# Side-chain changes in a minibinder against a phage HP1 protein

The starting design is a helical, 93-residue minibinder that sits across helices and loops of its target, the uncharacterized 11.3 kDa protein in the lys 3' region of Haemophilus phage HP1. All structures and binding effects described here come from computation, not experiment.

Target sequence: MEKTQAQSLLEKLTGNLKDSVTLNVAGVDFTFIRDNAAYDQMLNDIESNNKVTPIKDYLLAIVAREQKEALLEIIHVPTLAAQLAAKVNEVFVPEIQITVKN

Starting design: DREARYVRREIRRYLRIGRRLLRERDAEEADREASKFARFAKERVRKLPGSPAHRLAFWVLLQYATYAEALEKGDYENARLAFEIAEEMERNS

Folding the sequences together gives this model.
Amino acid sequence: MEKTQAQSLLEKLTGNLKDSVTLNVAGVDFTFIRDNAAYDQMLNDIESNNKVTPIKDYLLAIVAREQKEALLEIIHVPTLAAQLAAKVNEVFVPEIQITVKN
Amino acid sequence: DREARYVRREIRRYLRIGRRLLRERDAEEADREASKFARFAKERVRKLPGSPAHRLAFWVLLQYATYAEALEKGDYENARLAFEIAEEMERNS
């Protein structure tokens, strides 16, 4: 059965999306696992008086279970949580180009 | 794209204001600006999470929030570092 252009694109956006990303942090590899619900929770938790802690909570929730203690040792290094979250989100929240054709 | 240009312009405005507040070490106003930026960025990524401009706004916000928190704690060296990273993210976009 021949795939349509829409089916091929959909597979590219959903079936071929990475479900994990590994980041090297000062020589140590950390693997993060896609969890869209945890991402949404981070967005909901970021508020006027609580902007940085939700970032750390998100990363700790999605890091490989066996690496959580190691991440806890470094997650409080200044700027690190925001940098890690940005790189994780680059992979887990893909760019989608939507244009109107007339 | 008008929306993308608008969002990028707003990011640059937040960064201009934030740079002044870092120089002045005005932690209270930096916290208020970070809160405004958070509302702005959250709204955009919720609406269209795949938009490059919206993603950028949220990524810059994360470092902007870190800068504001560091400034509130009197950690000026790390406030500057976080802010410089925010600026670099915008510049490299």
């Amino acid at each position: 059965m021949e795939k349509t252009q829409a089916q091929s694109l959909l597979e590219k956006l959903t079936g071929n999306l990475k479900d994990s990303v590994t980041l090297n942090v000062a020589g140590v590899d950390f693997t993060f696992i896609r969890d869209n619900a945890a991402y949404d929770q981070m967005l909901n938790d970021i508020e006027s008086n609580n902007k940085v802690t939700p970032i750390k909570d998100y990363l700790l929730a999605i890091v490989a279970r066996e690496q959580k203690e190691a991440l806890l040792e470094i997650i409080h290094v200044p700027t690190l949580a925001a940098q890690l979250a940005a790189k994780v989100n680059e992979v887990f929240v893909p760019e989608i180009q939507i244009t109107v054709k007339n | 794209d008008r929306e993308a240009r608008y969002v990028r312009r707003e990011i640059r405005r937040y960064l201009r204001i934030g740079r002044r507040l870092l120089r002045e070490r005005d932690a209270e106003e930096a916290d208020r600006e970070a809160s405004k930026f958070a509302r702005f960025a959250k709204e955009r990524v919720r609406k269209l999470p795949g938009s490059p401009a919206h993603r950028l706004a949220f990524w810059v916000l994360l470092q902007y929030a870190t800068y504001a928190e560091a400034l509130e704690k009197g950690d000026y060296e790390n406030a500057r570092l976080a802010f410089e990273i925010a600026e670099e993210m915008e510049r490299n976009s």

Binder helix 2 runs along target residues L43 to K51, and the following loop forms a backbone hydrogen bond with target I96. Helix 3 covers nonpolar target residues, including M42, I55 and A82, while helix 4 rests against target P78, T79 and Q83.

Residues belong to the binder unless labelled as the target's. Each design is compared with the incumbent, the best design up to that point, and its changes are carried forward only if it ranks higher.

## 1. R46M

R46M is predicted to diminish binding sharply. In helix 2, R46 hydrogen-bonds to target N44, whereas methionine only grazes target L43. V45 and F58 also lose nonpolar contacts. A polar side chain probably suits the target's amide better.

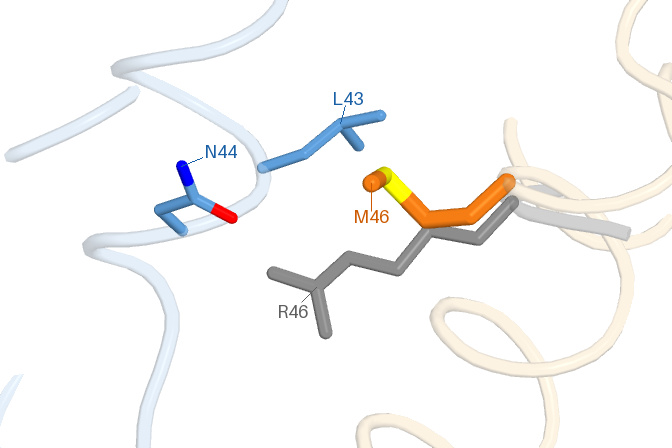
R46M beside target L43 and N44, with the old side chain in gray, the new one in orange and target residues in blue. In every panel, a dashed line is a polar contact in that particular model; only those that persist from model to model count as bonds in the text.

## 2. A38Y

With A38Y, predicted affinity decreases. The helix 2 alanine scarcely reaches the target, while tyrosine lies against target I46, E47, S48 and K51. However, A34 and S35 both lose hold of target K51, suggesting that the ring gains its contacts at its neighbors' expense.

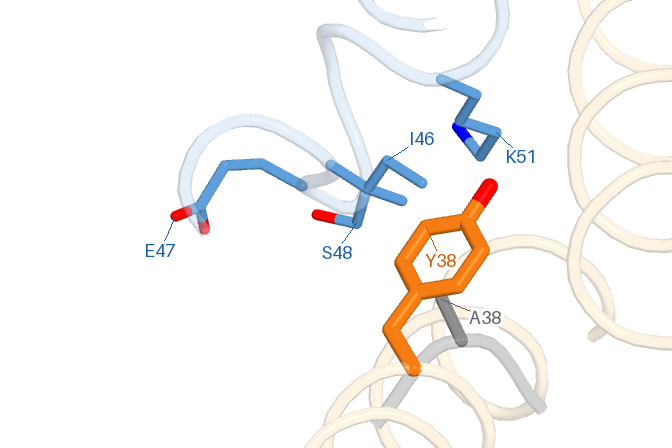
A38Y with target I46, E47, S48 and K51.

## 3. L62W

L62W ranks far lower than the incumbent. The helix 3 leucine nestles against target I55 and A82, and tryptophan extends this to target M42 and A85. Meanwhile, K42 and R55 lose hydrogen bonds to the backbone of target L43 and V93, respectively. The indole may be too large to fit without shifting the binder.

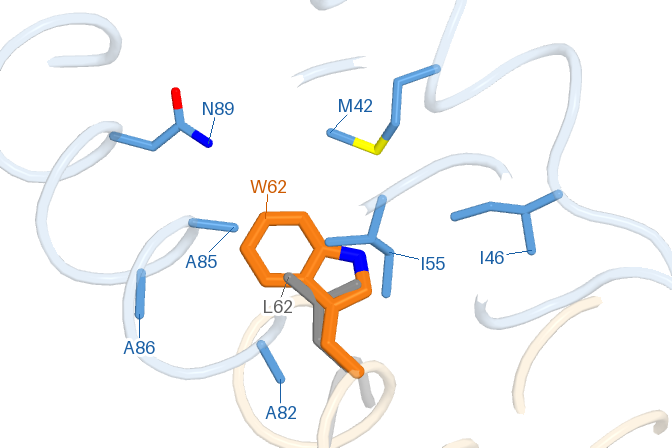
L62W among target residues including M42, I55, A82 and A85.

## 4. T66S/A82T

The pair T66S/A82T is computed to be unfavorable. In helix 3, serine gives up the threonine's contact with target T79 and makes only glancing ones instead. In helix 4, the binder's new T82 meets target T79 more fully than alanine does. That exchange may be a poor one, but neither change can be blamed separately.

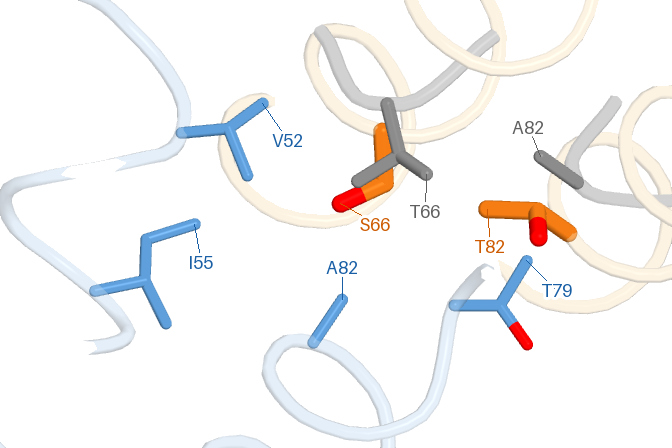
The binder's T66S/A82T with target V52, I55, T79 and A82.

## 5. R55K

R55K leaves predicted affinity essentially unchanged. Early in helix 3, both side chains hydrogen-bond to the backbone of target V93 and touch target E95, although lysine lacks arginine's salt bridge to E95 here. Either long, positive side chain appears adequate, and the incumbent keeps R55.

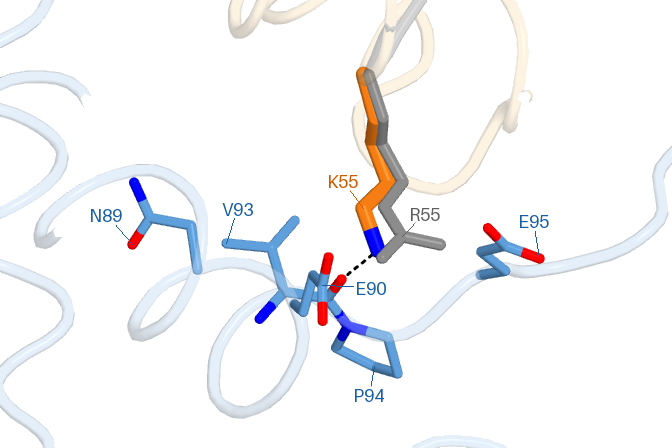
R55K near target V93, P94 and E95.

## 6. E69W

Predicted affinity decreases steeply with E69W. Glutamate and tryptophan both lean on target V52 from helix 3, so the local contact does not explain the result. Elsewhere, the hydrogen bond from S35 to target K51 and the salt bridge from R55 to target E95 disappear, perhaps because the bulky ring alters how the binder sits.

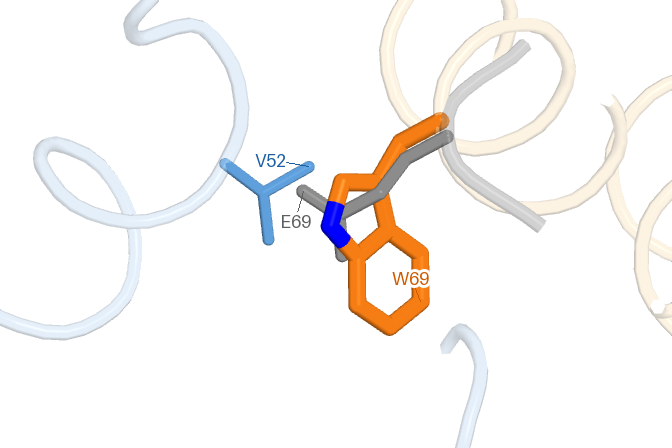
E69W next to target V52.

## 7. Q63F/L81E

Q63F/L81E ranks about level with the incumbent and is not kept. In helix 3, phenylalanine forfeits glutamine's hydrogen bond to the backbone of target T79 but spreads over target A82, Q83 and A86. In helix 4, glutamate largely loses leucine's contact with target T79. Gains and losses may cancel.

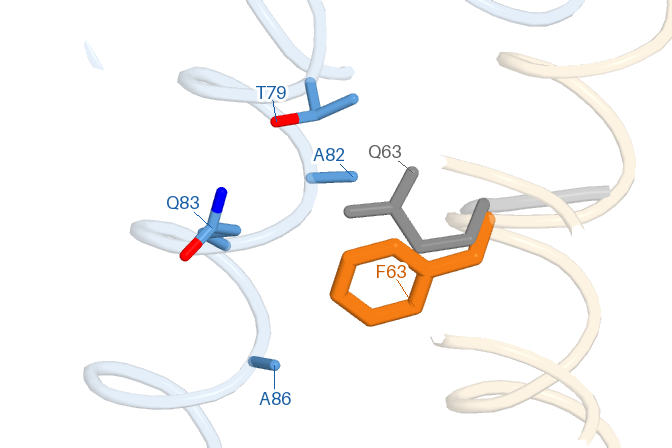
Q63F with target T79, A82, Q83 and A86.

## 8. W59Q

W59Q is computed to be strongly unfavorable. The helix 3 tryptophan covers target A86, N89 and E90, which glutamine merely brushes. The likely cost is the loss of a broad contact with no hydrogen bond at this position to replace it.

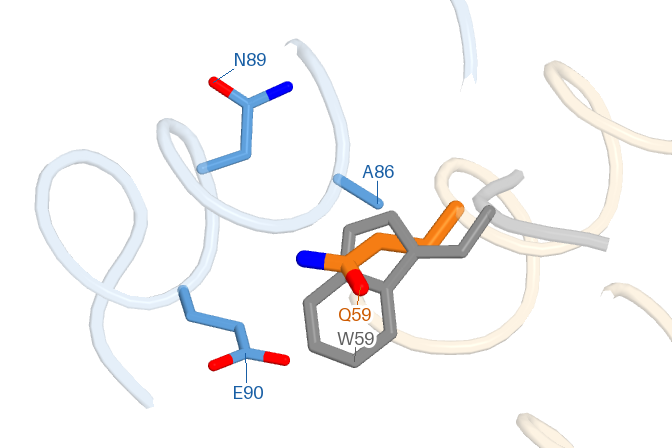
W59Q facing target A86, N89 and E90.

## 9. S35T

S35T is predicted to boost binding, and this design becomes the incumbent. In helix 2, threonine retains serine's contact with target S48 and its hydrogen bond to target K51, but drops the bond to the backbone of target S48. The contacts do not explain the gain, though the added methyl group might steady the hydroxyl.

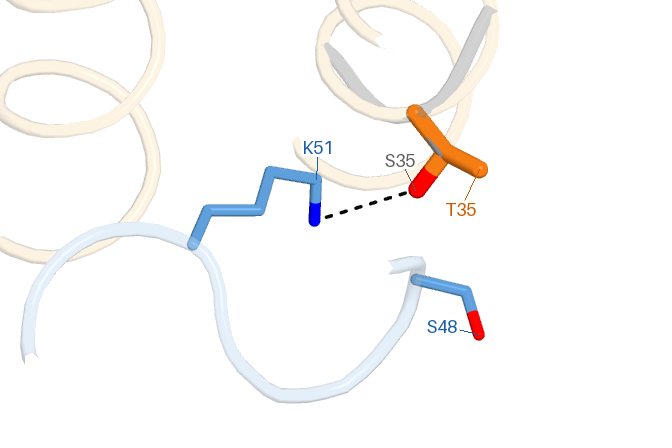
S35T beside target S48 and K51.

## 10. R55E/N78V

Adding R55E/N78V gives a design that ranks lower. E55 hydrogen-bonds to target N89, but loses arginine's bond to the backbone of target V93 and its salt bridge to target E95. In helix 4, valine touches target P78 just as asparagine does. A negative charge near target E90 and E95 is a plausible cause, although the pair does not isolate it.

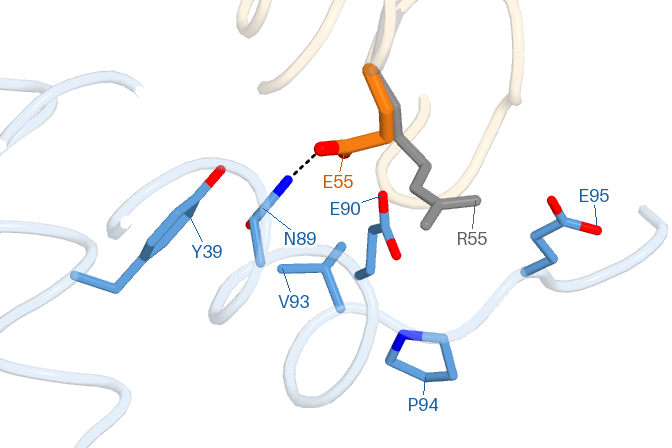
R55E with target residues including N89, E90, V93 and E95.

## 11. W59N

Predicted affinity increases with W59N, which joins S35T in the incumbent. Asparagine gives up tryptophan's contact with target E90, stays against target A86 and forms a hydrogen bond to target N89. Glutamine carries the same amide yet makes no such bond in design 8, so the shorter side chain probably places that group better.

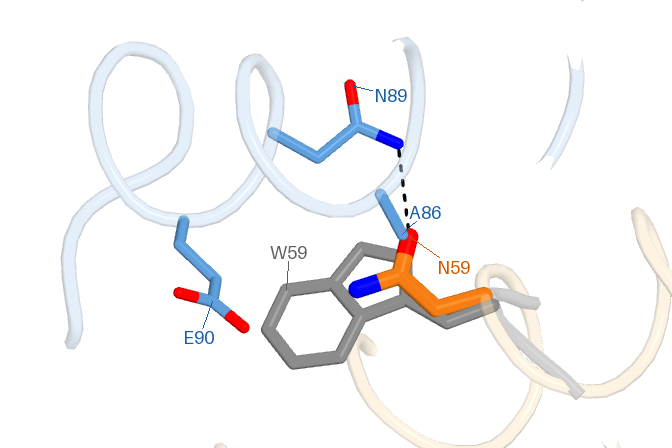
W59N opposite target A86, N89 and E90.

## 12. N59R

N59R is predicted to diminish binding greatly. Arginine still touches target A86, but the hydrogen bond to target N89 is gone, as are those from K42 to the backbone of target L43 and I46. Across the variants at position 59, contact with target A86 seems to need support from an interaction with target N89 or E90.

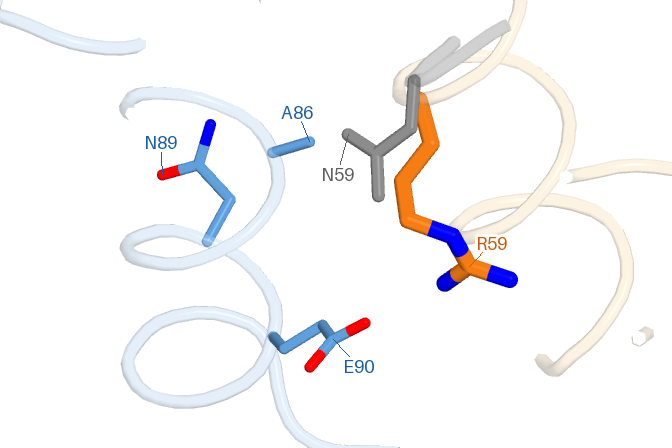
N59R alongside target A86, N89 and E90.

## 13. D31E/L81E

Together, D31E/L81E are computed to be unfavorable. In helix 2, the longer E31 keeps the salt bridge to target K51 and reaches target N49, hydrogen-bonding to its backbone. E81 still touches target T79, while V45 loses target L43. A charge may suit position 81 less well than leucine, but L81E is tolerated alongside Q63F in design 7, so the cause remains uncertain.

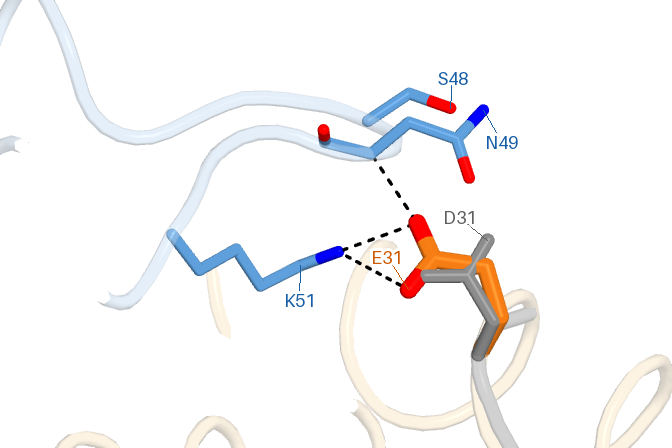
D31E near target S48, N49 and K51.

## 14. D31E/R55K

D31E/R55K is computed to be favorable, and both changes enter the incumbent. E31 again adds a backbone hydrogen bond with target N49 to its salt bridge with target K51. K55 preserves the bond to the backbone of target V93 and forms a salt bridge with target E95, which R55 lacks in the preceding incumbent. R55K alone is neutral in an earlier background and D31E is never tested alone, so the credit belongs to the pair.

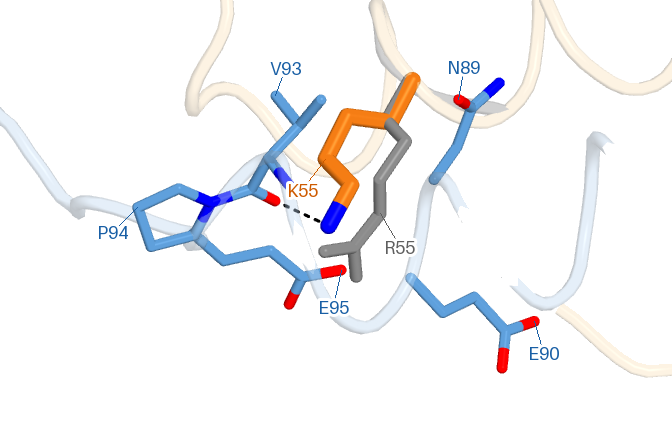
R55K with target N89, E90, V93, P94 and E95.

## 15. F83L

Predicted affinity decreases with F83L. Neither side chain at this helix 4 position makes lasting contact with the target, yet E31 loses target N49 and K42 no longer rests against target L43. The effect is presumably indirect, perhaps through the binder's internal packing.

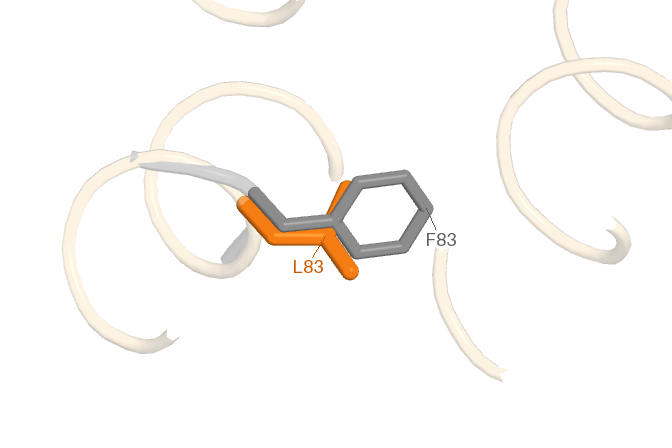
F83L, with no target residue near enough to be drawn.

## 16. E69D

E69D is computed to be roughly neutral, and the incumbent stands. Aspartate maintains glutamate's contact with target V52, though I85 loses target Q83. Set beside E69W, this suggests that the position accepts either acidic side chain more readily than a large aromatic one.

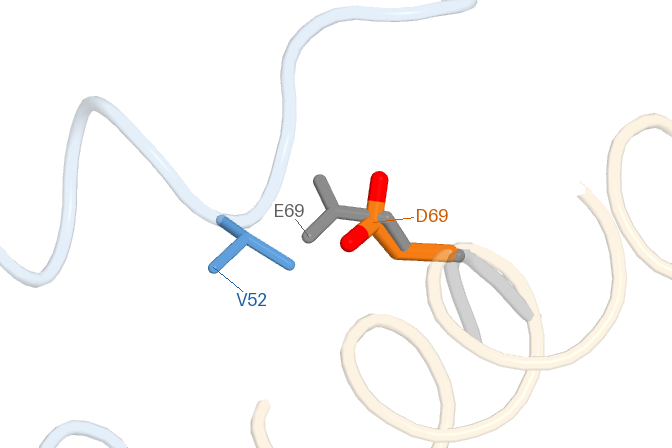
E69D beside target V52.

## The best design and what the target favors

The best design is design 14, which carries D31E/S35T/R55K/W59N. It ranks far higher than the start, and its interface is predicted with confidence.

Final sequence: DREARYVRREIRRYLRIGRRLLRERDAEEAEREATKFARFAKERVRKLPGSPAHKLAFNVLLQYATYAEALEKGDYENARLAFEIAEEMERNS

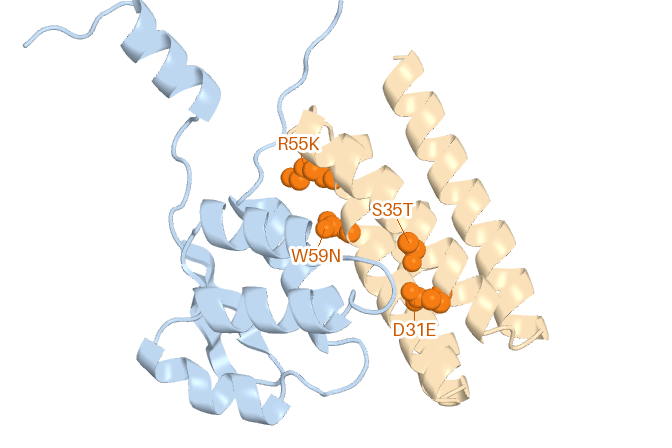
The final complex, with the target in pale blue, the binder in pale orange and side chains that differ from the start as orange spheres.

The predictions favor a nonpolar center surrounded by well-placed polar groups. At the center, F58 covers target Y39, M42, L43 and I46, and a medium-sized aliphatic side chain at 62 fits target I55 and A82. L81 and I85 extend the nonpolar contact to target T79.

Along helix 2, the favored arrangement has an acid at 31 and threonine at 35 engaging target K51, lysine at 42 bonding to the target backbone, and arginine at 46 reaching target N44. In helix 3, the predictions prefer a positive side chain at 55 for target V93 and E95, and asparagine at 59 for target N89. Tryptophan is the next best tested at 59, with glutamine and arginine far behind.

The predictions argue against large aromatics at 38, 62 and 69, methionine at 46 and, less certainly, a negative charge at 55. They also favor keeping F83, despite its lack of direct contact. On this surface, touching more of the target appears to help only when the surrounding interactions survive.